The target is a 4Fe-4S ferredoxin-type domain-containing protein from Helicobacter.

Target sequence: MQKRGGIFGVFSATFGRKADFIPLPYVKNLHALHKCAQCEGKCATSCPEHIIIKNANSTPYLNFMIAGCVFCEQCAHACQELWGDEAPLEIVHTQQPSAIAAKVSIDPLTCLAWQKTLCMSCKDACGENAVIFSGGLYPEIDLGRCSACGLCYARCPSFSITIKGTLT

Starting minibinder sequence: NKLLRQYRISRRMHYLNYRYRKRLILRQVRKYKRKKDKRAYRHFKRRLRKAYREYKSRLKSAYKLYKKRQ

Predicted complex (target, then binder):
């Protein structure tokens, strides 16, 4: 089991929150998230994929260990219902390529395909055709196509996919 | 045979990944059964079945790659 590359699991209030922050979709900017500390987090209860983790007095984040984001907008609607125009989440139809401010990449040191083992699980999981096999053998993420939805993350048998928040 | 060994490793890694994912999903199934949240419970039960189907599909993909590279 590849613990370093794949653990976005259960977080305690004292240890897990700050290690691998992946913002919710539709976040305006990092500053807007300050309201989340005092928010009850209806974004999490509204998510039909159950991927939003909201702890008391904290900024919510995404957990891709079971499912990914399907961009249904339910979290943004719940947030806007509570905060109105001051909501941290805002649906902007010109966000490209993704409403999630995160970069997805593949660690070639642990990736089965890069290590010459037979695998294309990430390509099979991707609905955006963002996994490109260079020379037909080695996967890379086309950041122009990738939505950062996280569907490929837990489906990687060596947990070689890294997802890093890029929110500023 | 190097290719055969690579194929066997691939199958083992897909099984271990499925076993790990299955464990995570079962924790959620049990959690929401205890909370009597029927909607979430059904959601994770569907995820459990889906994880098995995806595992079978990945085994088929690995076999197809093995045959293609022979």
């Amino acid at each position: 089991m590849q613990k370093r590359g794949g653990i976005f699991g259960v977080f305690s209030a004292t240890f897990g929150r700050k290690a691998d922050f992946i913002p919710l979709p539709y976040v305006k900017n990092l500053h807007a998230l300050h309201k989340c500390a005092q928010c009850e987090g209806k974004c999490a209860t509204s998510c039909p994929e159950h991927i939003i983790i909201k702890n008391a007095n904290s900024t919510p984040y995404l957990n891709f260990m079971i499912a990914g984001c399907v961009f249904c907008e339910q979290c943004a609607h719940a947030c806007q219902e509570l905060w109105g125009d001051e909501a941290p989440l805002e649906i902007v139809h010109t966000q490209q390529p993704s409403a999630i401010a995160a970069k997805v990449s593949i660690d070639p040191l642990t990736c089965l395909a890069w290590q010459k083992t037979l695998c294309m699980s990430c390509k099979d999981a991707c609905g955006e055709n963002a996994v490109i096999f260079s020379g037909g053998l080695y996967p890379e993420i086309d950041l122009g196509r990738c939505s950062a939805c996280g569907l490929c993350y837990a489906r990687c048998p060596s947990f070689s996919i890294t997802i890093k928040g890029t929110l500023t | 045979n190097k290719l055969l060994r690579q194929y066997r490793i691939s199958r083992r890694m897909h099984y271990l990944n499925y076993r790990y994912r299955k464990r995570l999903i079962l924790r959620q199934v049990r959690k929401y059964k205890r909370k009597k949240d029927k909607r979430a419970y059904r959601h994770f039960k569907r995820r459990l079945r889906k994880a098995y189907r995806e595992y079978k599909s990945r085994l088929k993909s690995a076999y197809k790659l093995y045959k293609k590279r022979q």

All structures and binding outcomes described here are computational predictions, and none has been measured.

## Design 1: p.Glu54Ala

The swap p.Glu54Ala shortens a glutamate in binder helix 2 that lies against target Arg155 and forms a salt bridge with it. For this swap, the model expects binding to fall. Alanine still touches Arg155 but cannot pair with its charge, which probably explains the loss. The starting binder remains the parent sequence.

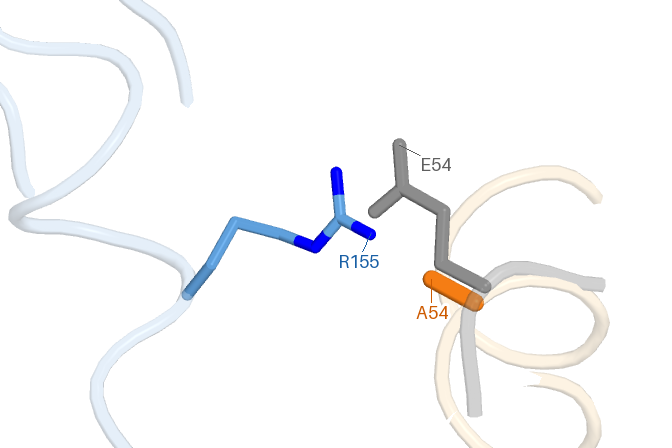
Binder swap p.Glu54Ala beside target Arg155, with the old side chain in gray, the new one in orange and the target residue in blue. Here and below, any dashes link polar atoms that lie close in one sampled model; the description keeps to bonds found in a majority of the models.

## Design 2: p.Gln28Ser

In binder helix 1, p.Gln28Ser replaces a glutamine that only grazes target Ile66. The variant is predicted to perform worse than the parent sequence and is dropped. Serine makes similarly faint contact, and binder Arg21 gains packing against target Ala154. These contacts do not explain the decline.

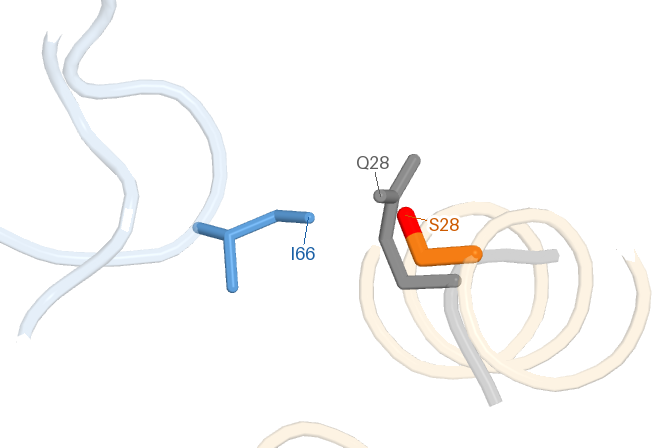
Binder swap p.Gln28Ser with target Ile66.

## Design 3: p.Met13Phe

Binder Met13, in helix 1, nestles against target Leu112, Pro157 and Ser158. Making p.Met13Phe renders the binder far less potent in the model, so methionine stays. Phenylalanine keeps those neighbors and also reaches target Phe11. A rigid ring may fit less well than flexible methionine, although the contacts alone reveal no defect.

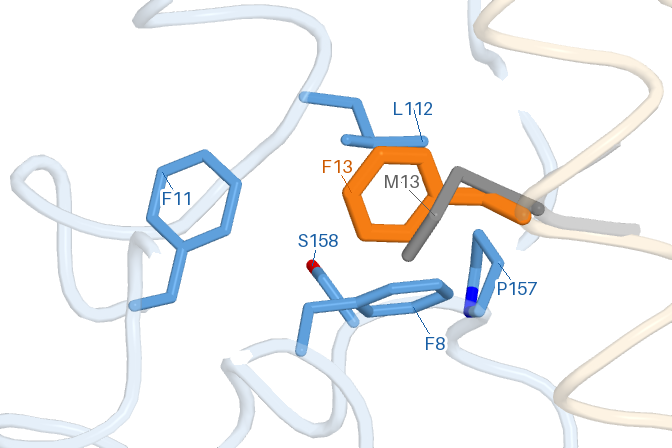
Binder swap p.Met13Phe with target Phe8, Phe11, Leu112, Pro157 and Ser158.

## Design 4: p.Glu54Lys

The swap p.Glu54Lys reverses the charge of the binder residue paired with target Arg155. If it is made, binding is predicted to be much poorer, and it is not kept. The model cannot place this variant reliably on the target. Lysine presumably turns attraction into repulsion, which would explain why it costs more than alanine.

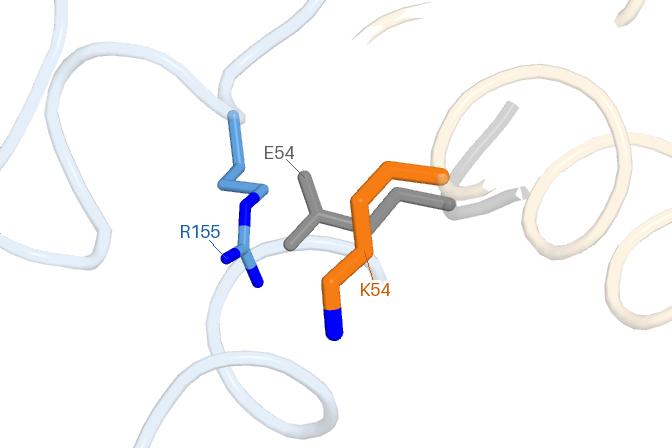
Binder swap p.Glu54Lys with target Arg155.

## Design 5: p.His14Ala

In binder helix 1, p.His14Ala removes a ring that rests on target Pro157. The substitution sharply reduces predicted affinity and is discarded. Alanine makes no consistent contact with the target, and binder Leu3 loses touch with target Leu118. The histidine ring probably helps seat the helix by spanning a gap that a methyl group cannot.

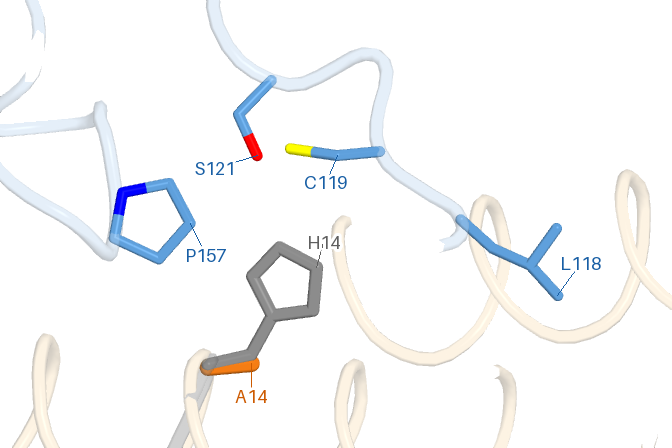
Binder swap p.His14Ala with target Leu118, Cys119, Ser121 and Pro157.

## Design 6: p.Ala40Leu

The swap p.Ala40Leu enlarges a residue in binder helix 2 that just brushes target His50. Per the model, it probably has little effect on affinity. Leucine finds no lasting partner on the target, suggesting that this position lies at the margin of the interface. The parent sequence is unchanged.

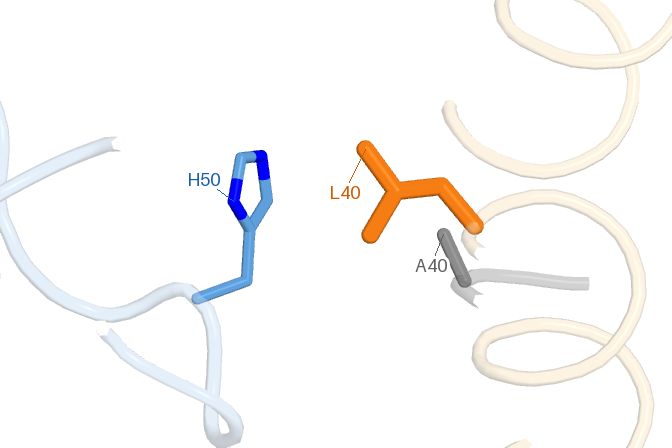
Binder swap p.Ala40Leu with target His50.

## Design 7: p.Arg21Glu

Binder Arg21, in helix 1, sits close to the similarly charged target Arg155, and p.Arg21Glu makes it negative. For this swap, the model expects binding to fall steeply, so arginine stays. No reliable bound arrangement emerges, leaving the cause unclear. Charge pairing alone would favor glutamate, so arginine may contribute something else, such as reach or hydrogen-bond donors.

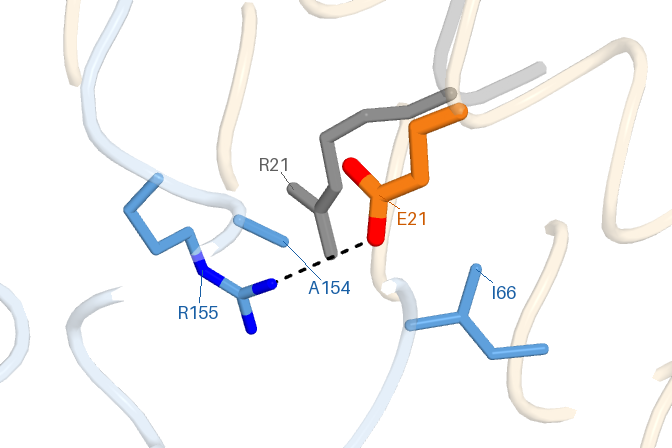
Binder swap p.Arg21Glu with target Ile66, Ala154 and Arg155.

## Design 8: p.Asn17His

In binder helix 1, p.Asn17His replaces an asparagine that touches target Pro157 and hydrogen-bonds to the backbone of Ala154 and Cys156. The variant is predicted to perform better than the parent sequence and takes its place.

Histidine keeps the Ala154 bond, loses the Cys156 bond and lies against target Arg155, Cys156, Pro157 and Phe159. Binder Arg21 gains hydrogen bonds to the target backbone at Ile66 and Ala154, while binder Gln6 moves its bond from the backbone of target Lys116 to Thr117. The gain plausibly comes from broader packing by a larger, mostly uncharged side chain.

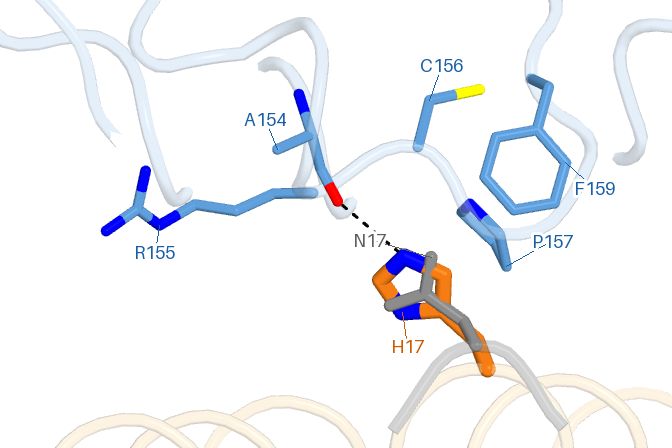
Binder swap p.Asn17His with target Ala154, Arg155, Cys156, Pro157 and Phe159.

## Design 9: p.Ile9Tyr

Binder Ile9, in helix 1, leans on target Thr117. The swap p.Ile9Tyr is predicted to render the binder much less potent and is rejected. Tyrosine still touches Thr117, but the hydrogen bond from binder Gln6 returns to the backbone of target Lys116. The large ring may be too bulky for this loop, though the contacts do not establish that.

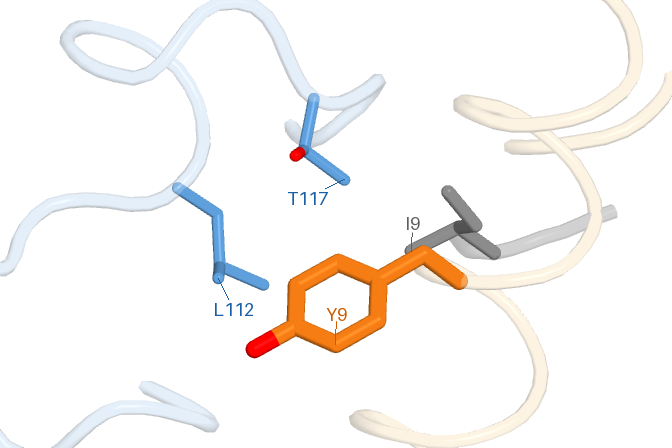
Binder swap p.Ile9Tyr with target Leu112 and Thr117.

## Design 10: p.Ile9Thr

The swap p.Ile9Thr makes the same binder residue, beside target Thr117, smaller and more polar. If it is made, binding is expected to be comparable, and isoleucine is retained. Threonine preserves the Thr117 contact, suggesting that a compact, beta-branched side chain suffices. Binder Gln6 switches partners just as it does with tyrosine, so that switch is unlikely to explain tyrosine's penalty.

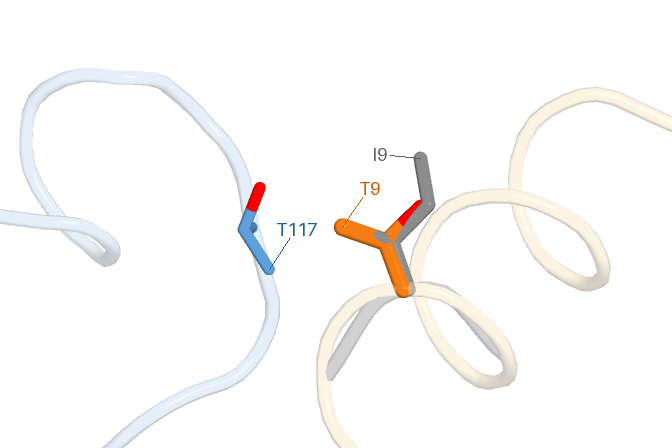
Binder swap p.Ile9Thr with target Thr117.

## Design 11: p.Arg58Glu

In binder helix 2, p.Arg58Glu replaces an arginine that, in the parent sequence, touches target Ser121 and forms a salt bridge with Asp124. The substitution enhances predicted affinity and joins p.Asn17His in the parent sequence.

Glutamate still touches Ser121 but pairs with target Arg155 instead. Binder Arg47 and Lys50 no longer sit close to that positive charge. Binder His17 gains a hydrogen bond to the backbone of target Cys156, while binder Arg21 loses its bond to target Ile66. Better charge balance around Arg155 probably outweighs the lost interactions.

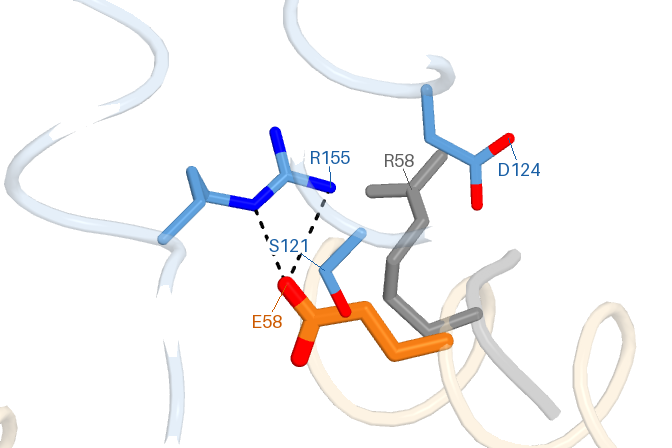
Binder swap p.Arg58Glu with target Ser121, Asp124 and Arg155.

## Design 12: p.His17Arg

Binder His17 now bonds to the backbone of target Ala154 and Cys156 and contacts Arg155, Pro157 and Phe159. Per the model, p.His17Arg probably lowers affinity, so histidine stays. Arginine keeps both bonds and adds another to the backbone of target Tyr153, but no longer rests against Arg155. Binder Phe44 also loses contact with target Ile66. A long, positive side chain near Arg155 may cost more than the added bond returns.

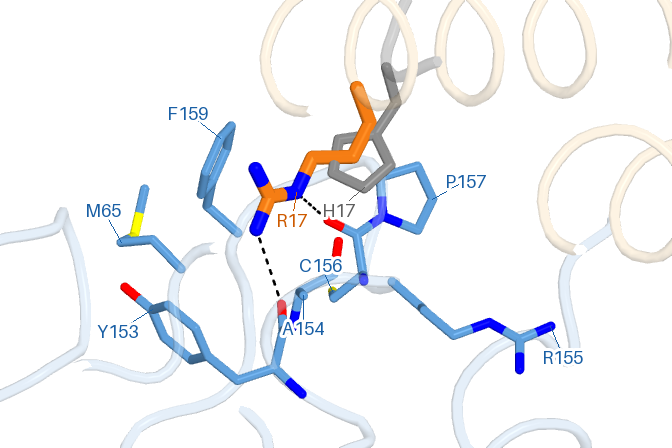
Binder swap p.His17Arg with target Met65, Tyr153 through Pro157, and Phe159.

## Design 13: p.Arg69Ile

Near the end of binder helix 2, p.Arg69Ile replaces an arginine that touches target Leu118 and hydrogen-bonds to the backbone of Gly136. The model expects binding to hold. Isoleucine gives up both interactions and settles against target Leu137, a hydrophobic contact that may compensate. The swap is not carried forward.

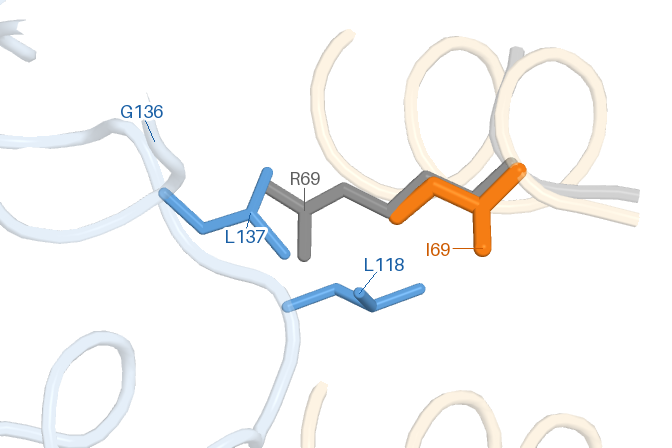
Binder swap p.Arg69Ile with target Leu118, Gly136 and Leu137.

## Design 14: p.His17Leu

The swap p.His17Leu removes the binder ring that bonds to the target backbone at Ala154 and Cys156. The variant is predicted to perform on par with the parent sequence, which is retained. Leucine forms neither bond, yet still covers target Arg155, Cys156, Pro157 and Phe159. Packing therefore appears to matter more here than hydrogen bonding.

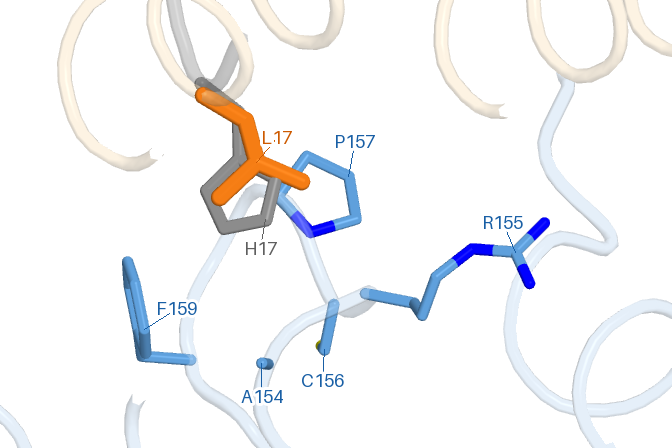
Binder swap p.His17Leu with target Ala154 through Pro157, and Phe159.

## Design 15: p.Tyr66Met

Binder Tyr66, in helix 2, lies against target Leu118. In the model, p.Tyr66Met renders the binder about as potent as before, and tyrosine stays. Methionine maintains the contact, while binder Leu3 and Tyr7 lose touch with Leu118 and binder Gln6 gains it. An aromatic ring seems dispensable if another nonpolar surface replaces it.

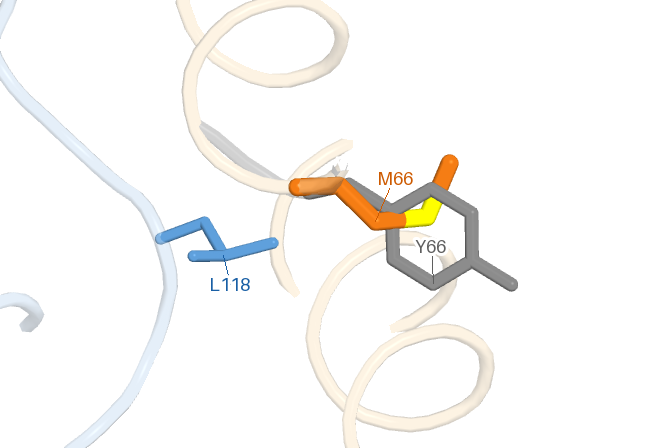
Binder swap p.Tyr66Met with target Leu118.

## Design 16: p.His17Glu

The swap p.His17Glu places a negative charge where the binder's histidine meets target Ala154 through Pro157, and Phe159. If it is made, binding is expected to be far poorer, so it is not adopted. The model finds no dependable placement for this variant. Despite the nearby Arg155, glutamate is probably ill suited because it is costly to bury and cannot donate hydrogen bonds to backbone carbonyls.

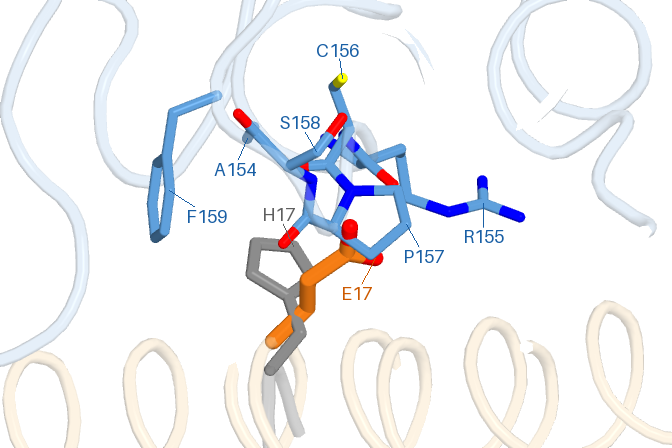
Binder swap p.His17Glu, overlaid on the parent sequence's pose, with target Ala154 through Phe159.

## What the predictions favor

The best design carries p.Asn17His and p.Arg58Glu and is predicted to bind far better than the starting binder, with a confidently modelled interface.

Final sequence: NKLLRQYRISRRMHYLHYRYRKRLILRQVRKYKRKKDKRAYRHFKRRLRKAYREYKSELKSAYKLYKKRQ

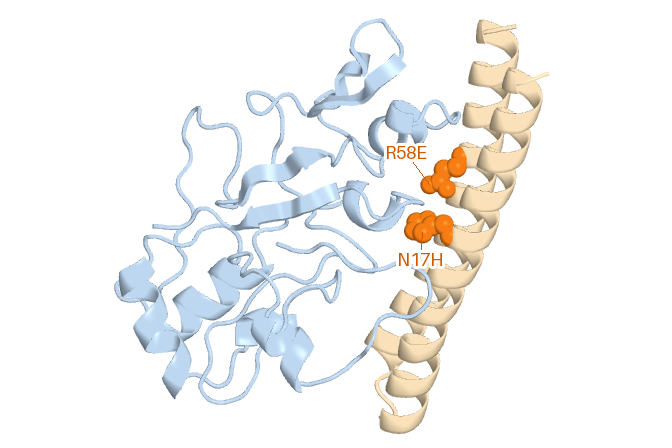
The final complex, with the target in pale blue, the binder in pale orange and binder His17 and Glu58 as orange spheres.

On binder helix 1, the predictions favor close packing around target Pro157 and Leu112: histidine or leucine at position 17, histidine over alanine at 14, and methionine over phenylalanine at 13. Position 9 suits compact isoleucine or threonine against target Thr117. On helix 2, they favor glutamates at 54 and 58, both paired with target Arg155. Binder Leu3, Tyr7, Leu65 and Tyr66 surround target Leu118, and binder Leu24, Ile25 and Phe44 cover target Ile66, although of these only Tyr66 is tested. Binder positions 40, 66 and 69 each tolerate a nonpolar replacement without clear gain.

The predictions argue against bulky aromatic rings at binder positions 9 and 13, a full charge of either sign at 17, serine at 28 and loss of the acid at 54. They also disfavor glutamate at 21, so nearness to target Arg155 is not enough to justify a negative charge. It is favored where the side chain can form the salt bridge, at binder positions 54 and 58.